Side-chain replacements in a minibinder for a four-helix bundle protein

The starting design was a 71-residue minibinder aimed at a four-helix bundle protein from Acidobacteriota, or possibly one domain of it. All structures and binding outcomes here were computed, and none was measured in an experiment.

Target sequence: MQWILALTLAIDLAGVQSEPNLEKRSEMALDYANQALDAARESYSRGEFEQTQAQLEDVGASVDVAYQALEKTGKDPRRSPKFFKRAELRTRELLRRLDGLLQTVSFADRDVVEKVHARVAAVHDNLLEGIMSKGK

Starting binder: SEHVLMVLYNHSLSSMEKRKEFEKMFEDYLKKENPSEEDELIIKLADAALNGTDEELDKAIDAYLDFVLSQ

This is the structural model for those sequences.
């Protein structure tokens, strides 16, 4: 069971990185981040803490993949905002979900969730700054 | 203004002191006799952040970002 679940997640992220359309790749990566967070919540409720940590690390990695894909487009968020706006919204939503998870975990487990939250927040803040930057 | 909005998104209301600062800024906007379109969007954003649901805040954020992008 766990082997099948872990293989599925690894294939999904590997499949994301193989997508040649960078904007589609970014969207797939954000989908995978949400799936990894769902899986982490499930693993945590079962007391599977090593799996929880691995799945939370996948959330952060997937958000980084999404941002890197958008950066690789070379597009200016102010001239071509569609996917930058979507990524800002989707990382904003992920931060709320991670805040929700922080409310449910024991104090001993907060550090791993806070680390992923900080990683997602850095991407969110970069996306927001790009959208709000005036001129140039 | 951009600094204030960044505080709203990430850390703006995490302390009583920051919340008080933000409420004063909101009051100053509400007192404007002839608010600009941007001022009205900032008022809605501030109100949603202080008093609204996550959905109301998201709508206010999206409206503000769309305004910025239209300039």
């Amino acid at each position: 069971m766990q082997w099948i679940l872990a293989l599925t997640l690894a294939i999904d992220l590997a499949g994301v990185q193989s997508e040649p359309n960078l904007e589609k790749r970014s969207e797939m990566a954000l989908d995978y981040a949400n799936q990894a967070l769902d899986a982490a919540r499930e693993s945590y409720s079962r007391g599977e803490f090593e799996q929880t940590q691995a799945q939370l690390e996948d959330v952060g990695a997937s958000v980084d993949v999404a941002y890197q894909a958008l950066e690789k487009t070379g597009k200016d968020p102010r001239r071509s905002p569609k996917f930058f706006k979507r990524a800002e919204l989707r990382t904003r939503e992920l931060l709320r979900r991670l805040d929700g998870l922080l409310q449910t975990v024991s104090f001993a487990d907060r550090d791993v969730v806070e680390k992923v939250h900080a990683r997602v927040a850095a991407v969110h803040d970069n996306l927001l700054e790009g959208i709000m930057s005036k001129g140039k | 203004s951009e600094h204030v909005l960044m505080v709203l998104y990430n850390h703006s209301l995490s302390s009583m002191e920051k919340r008080k600062e933000f409420e004063k800024m909101f009051e100053d906007y509400l007192k404007k006799e002839n608010p600009s379109e941007e001022d009205e969007l900032i008022i809605k954003l501030a109100d949603a952040a202080l008093n609204g649901t996550d959905e109301e805040l998201d709508k206010a954020i999206d409206a503000y970002l769309d305004f910025v992008l239209s300039q």

The binder sat on the target mainly through helix 4. Its Asp54, Asp58, Asp62 and Asp66 formed salt bridges along a basic strip of the target made of Arg96, Arg92 and Lys85. Binder Ile61 lay against Arg92, while Leu65, Val68 and Leu69, with Tyr9 from helix 1, covered the target's hydrophobic Leu128, Ile131 and Met132. Each step altered the best design so far, called the incumbent.

Step 1. Benchmarked against the incumbent, L65T ranked far lower for predicted binding. Binder Leu65 had rested on target Leu128 and Met132, and the variant could not be placed with confidence. Threonine, shorter and partly polar, probably covered this greasy surface poorly.

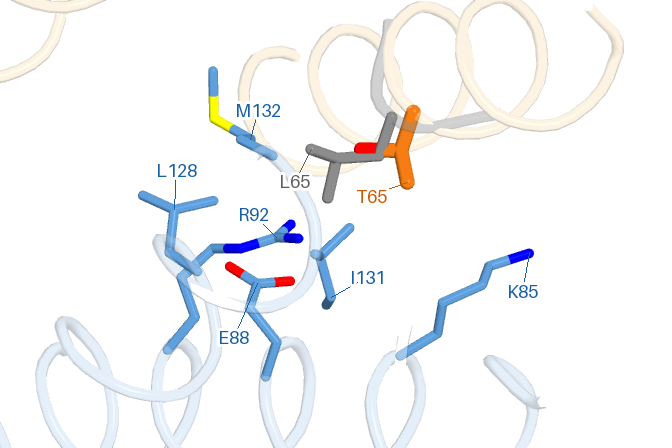
L65T overlaid on the earlier pose near target Leu128, Ile131 and Met132, with the old side chain gray, the new one orange and target residues blue. Only one of the repeated predictions is pictured each time, with dashes for its possible hydrogen bonds; only those that persist from model to model count as bonds in the text.

Step 2. D58E appeared to impair predicted binding severely. Binder Asp58 had bridged target Arg92 and Arg96 while lying near the like-charged Glu93. Glutamate kept the charge but gave no reliable pose, suggesting that the carboxylate's reach mattered too.

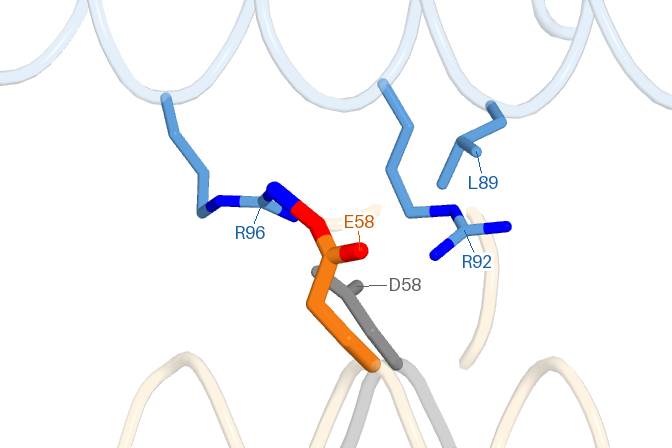
D58E beside target Leu89, Arg92 and Arg96.

Step 3. For I61F with L65Q, the computed verdict was strongly detrimental. The binder's Ile61 had leaned on target Arg92, and its Leu65 on Leu128 and Met132; now the docking was uncertain. Either the bulky ring or a polar amide on the hydrophobic patch could have been responsible.

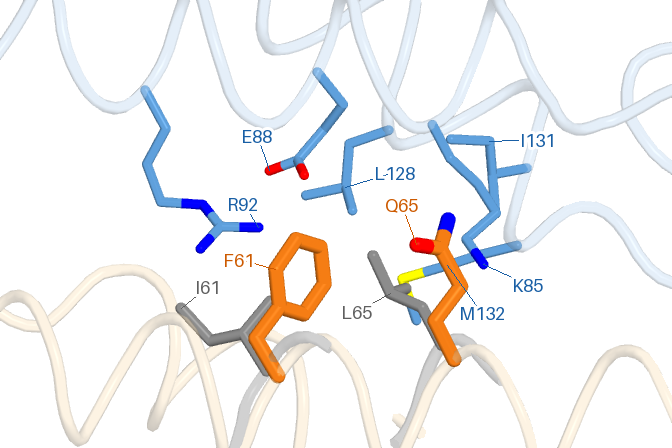
L65Q and I61F overlaid on the earlier pose near target Arg92, Leu128 and Met132.

Step 4. E2W with D54Q probably left the binder holding the target less tightly, according to the prediction. Binder position 2, in a loop, made no steady contact in either form. Gln54 still touched target Arg96 but, being neutral, lost the salt bridge. That was the likelier cause, although the replacements were not separated.

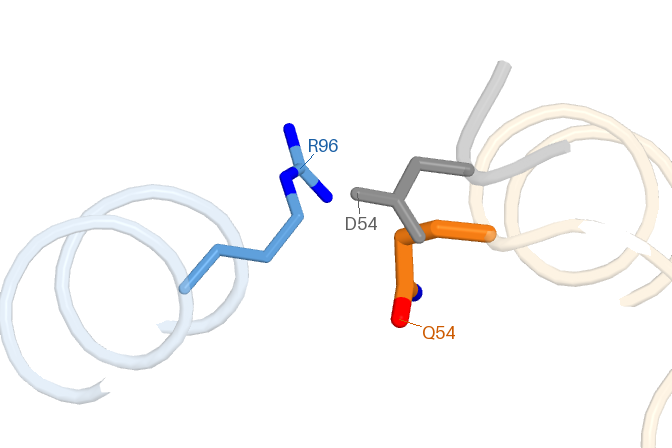
D54Q beside target Arg96.

Step 5. Against the target, D58Y with L65F was predicted to perform far worse than the incumbent, and no dependable pose emerged. Tyrosine removed the charge that had engaged target Arg92 and Arg96, while phenylalanine put a rigid ring where leucine had met Leu128 and Met132. Either could have disrupted the fit.

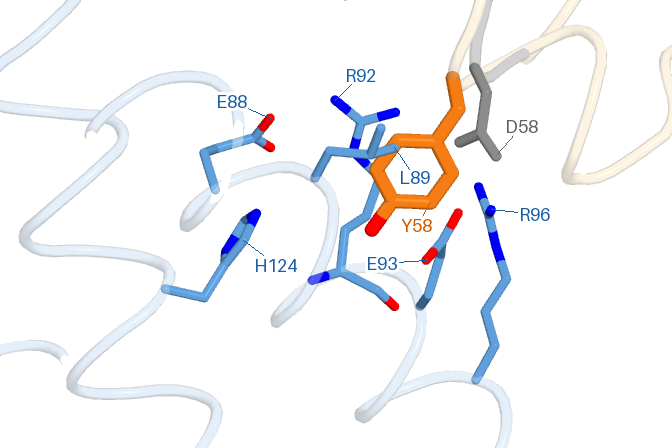
D58Y overlaid on the earlier pose near target Arg92, Glu93 and Arg96.

Step 6. Y9M with D62Q ranked far below the incumbent for predicted binding. Binder Tyr9 had touched target Leu128, and Asp62 had paired with Arg92 despite the nearby Glu88. An aromatic ring and a charge went together, and with the pose unresolved, neither could be singled out.

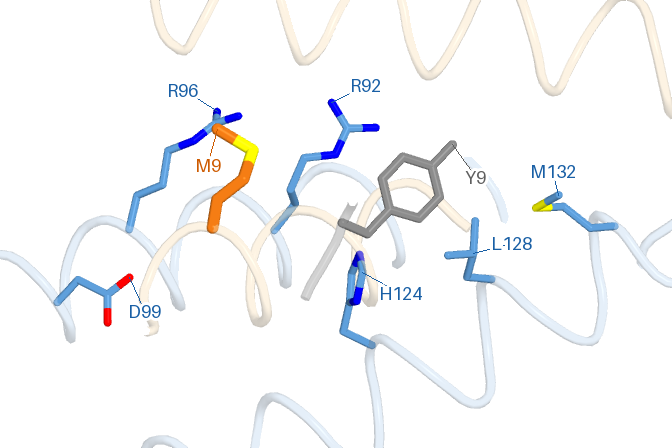
Y9M overlaid on the earlier pose near target His124, Leu128 and Met132.

Step 7. E2D appeared to have no real effect on predicted binding. Neither acid held a steady contact from this binder loop. Binder Tyr64 picked up a contact with target Met132, as it also had in step 4, without evident benefit.

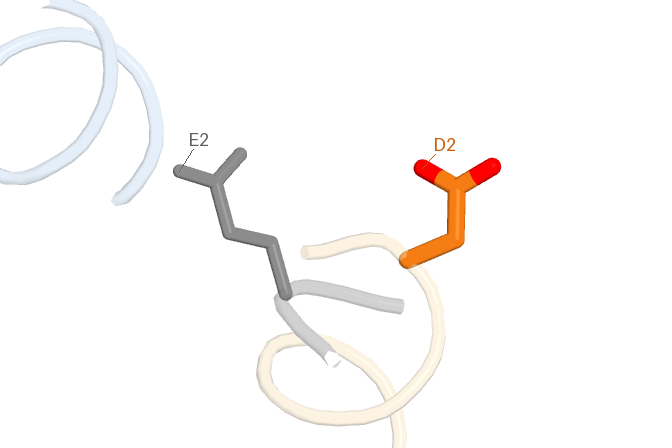
E2D, with the old binder overlaid on the new pose and no target residue close enough to draw.

Step 8. The computed verdict on L69I was beneficial, and the variant became the incumbent. Near the end of binder helix 4, isoleucine met the same target residues as leucine: Arg78, Pro81, Lys85 and Ile131. Its branching near the backbone may have fitted them more snugly. The Tyr64 contact with Met132 reappeared, but had not been enough to help before.

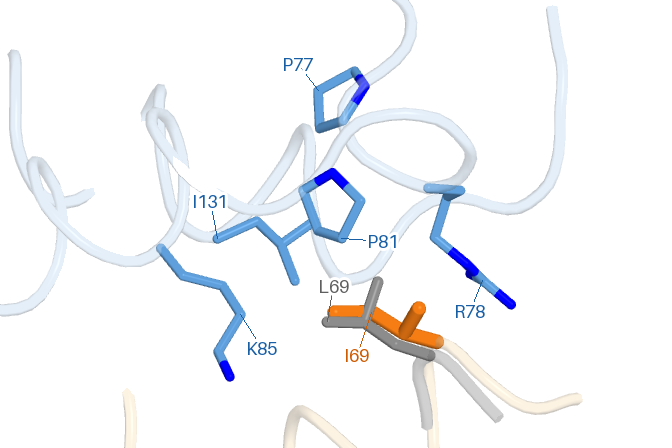
L69I among target Arg78, Pro81, Lys85 and Ile131.

Step 9. I69M probably left the binder gripping much less tightly in the model. Methionine kept target Pro81, Lys85 and Ile131 but lost Arg78, and binder Leu65 lost a contact with Ile131. A flexible, unbranched chain seemed to fill this corner less well than either branched one.

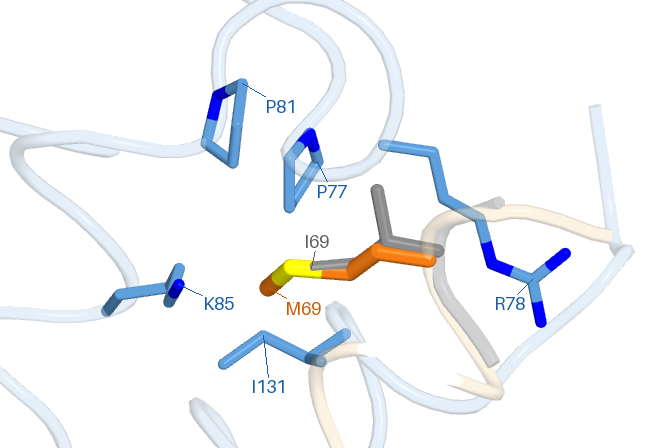
I69M among target Arg78, Pro81, Lys85 and Ile131.

Step 10. S1D with E21I was predicted to outperform the incumbent, and both were carried forward. Neither binder position, in the opening loop and helix 2 respectively, steadily touched the target before or after. Elsewhere, binder His3 and Leu5 gained target Met132, Tyr9 exchanged Asp125 for His124, and Leu8 left Leu128 and Met132. This suggested that helix 1 had resettled, though neither replacement could be credited alone.

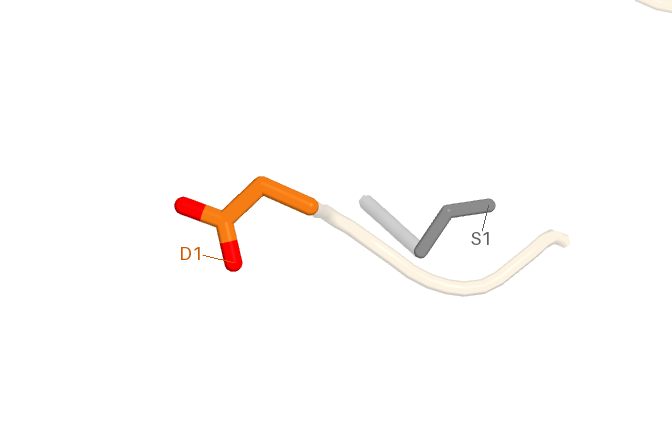
S1D, with the old binder overlaid on the new pose and no target residue within drawing range.

Step 11. Benchmarked against the incumbent, A46L ranked higher for predicted binding and was kept. Position 46, in binder helix 3, had no steady target contact as either residue, so the contacts did not explain the gain. Leucine may have improved the binder's own packing.

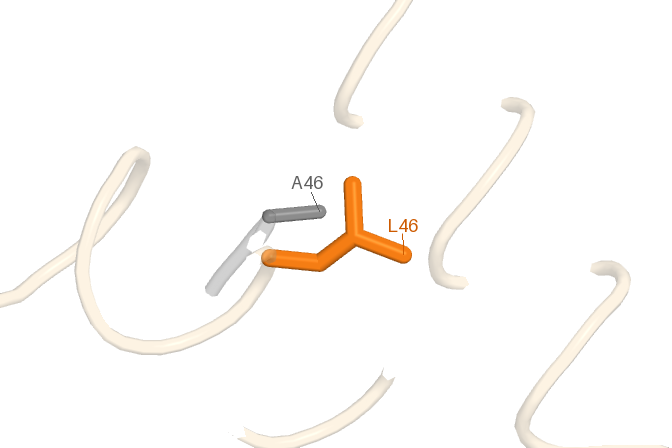
A46L, with no target residue near enough to show.

Step 12. Y9W with I61L appeared to weaken predicted binding greatly. Binder Trp9 kept tyrosine's contacts with target His124 and Leu128 and added Arg92, which Leu61 touched as isoleucine had. The contacts offered no clear cause, and reaching another target residue was no guarantee of a better fit.

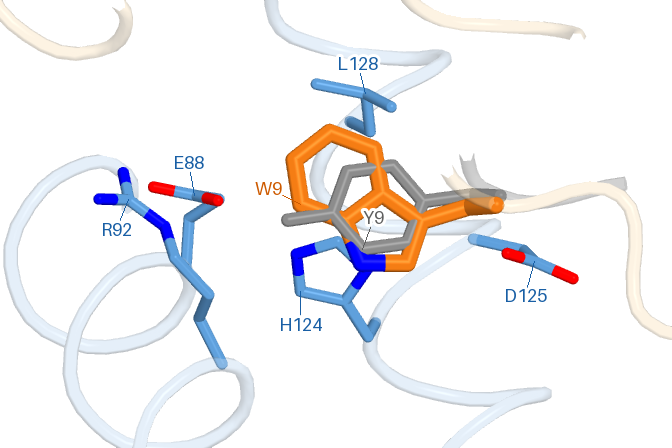
Y9W beside target Arg92, His124 and Leu128.

Step 13. For L45K, the computed verdict was heavily detrimental. Leu45, in binder helix 3, had no steady target contact, yet the lysine variant lacked a trustworthy pose. A charge here may have disturbed the hydrophobic packing that held the binder's helices together.

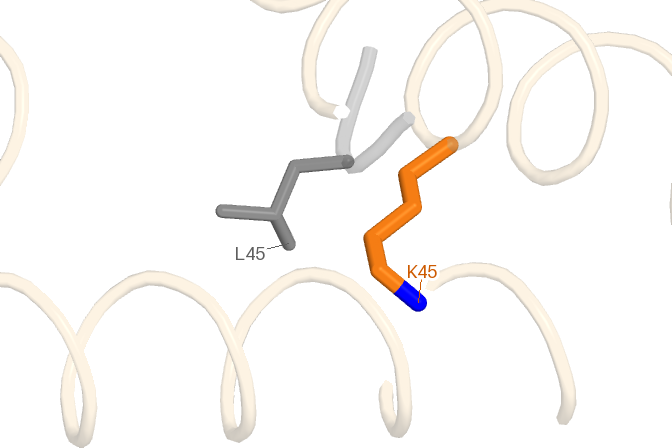
L45K overlaid on the earlier pose, with no target residue close enough to draw.

Step 14. D54A with I61M probably loosened the binder's predicted hold. Binder Ala54 still touched target Arg96 without a salt bridge, Met61 stayed on Arg92, and His3 lost Met132. The parallel with step 4 pointed to the missing charge, but a second replacement again left room for doubt.

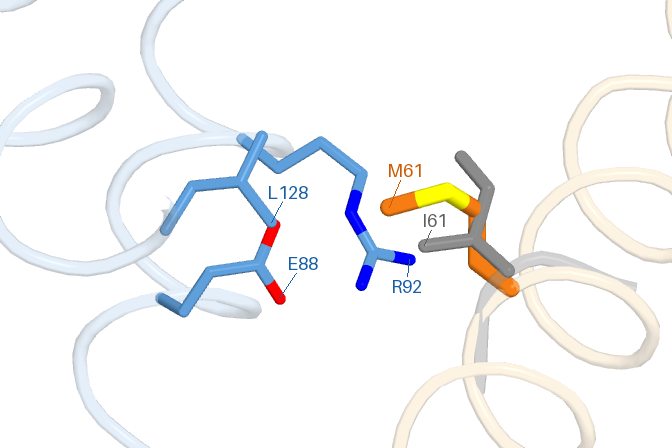
I61M near target Glu88, Arg92 and Leu128.

Step 15. Against the target, V68I performed on par with the incumbent in the prediction and was not kept. Binder Ile68 retained valine's contact with target Met132 but lost the backbone hydrogen bond to Arg78. Either that bond mattered little or the extra carbon compensated.

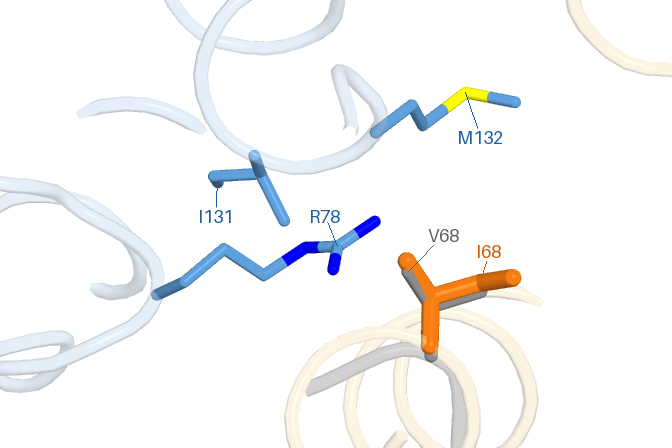
V68I near target Arg78, Ile131 and Met132.

Step 16. L5M with I61P ranked far below the incumbent for predicted binding. Binder Met5 kept leucine's contacts with target Leu128 and Met132, whereas Pro61 only grazed Arg92. Binder Asp54 lost Arg96, and His11 lost its hydrogen bond to Asp125; new contacts from Met6 and Asp62 did not make up for this. Proline, lacking a backbone NH, plausibly distorted helix 4, although it was not tested alone.

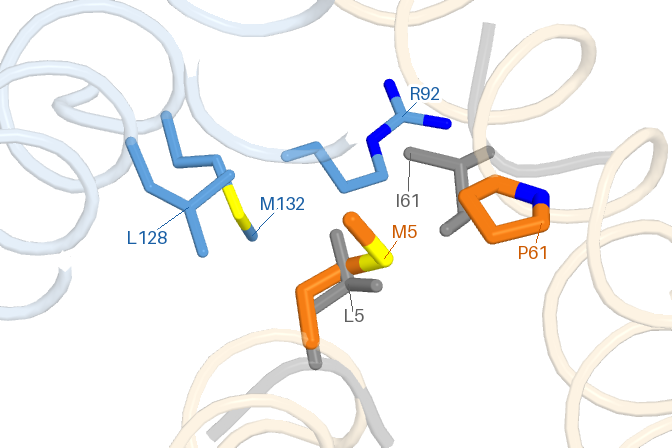
L5M and I61P near target Arg92, Leu128 and Met132.

The best design overall came from step 11 and carried S1D, E21I, A46L and L69I. Its predicted binding ranked far above that of the start, with a confidently modelled interface.

Final binder: DEHVLMVLYNHSLSSMEKRKIFEKMFEDYLKKENPSEEDELIIKLLDAALNGTDEELDKAIDAYLDFVISQ

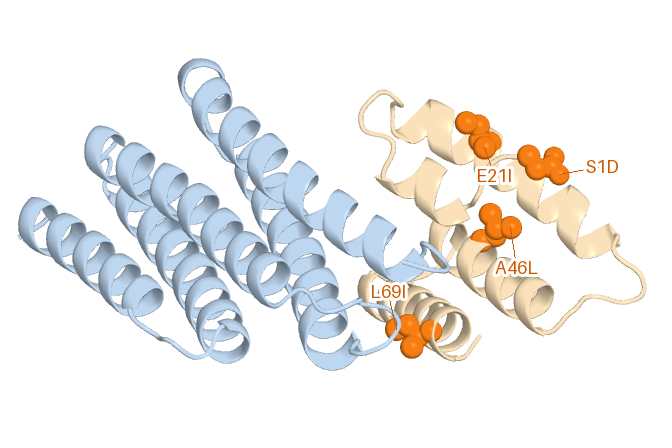
The final complex, with the target pale blue, the binder pale orange and the side chains that differ from the start as orange spheres.

For the target's basic strip, the predictions favored aspartates along binder helix 4: position 54 facing Arg96, 58 between Arg92 and Arg96, 62 facing Arg92, and 66 facing Lys85. The evidence was most direct at 58, where even glutamate fared badly. Positions 54 and 62 were changed only in pairs, and 66 never.

For the hydrophobic surface, they favored branched aliphatic side chains: Leu65 on target Leu128, Ile131 and Met132, Ile69 on Pro81, Lys85 and Ile131, and valine or isoleucine at 68 on Met132. Binder Ile61 against Arg92 and Tyr9 against His124 and Leu128 were best left alone, though each was changed only alongside another position. Binder His3, Leu5, Met6 and His11 completed the interface.

The predictions argued against removing the acidic charges, and against polar residues at 65, methionine at 69, proline within helix 4 and lysine at 45. They also favored attention to positions away from the interface, where three of the four retained replacements lay.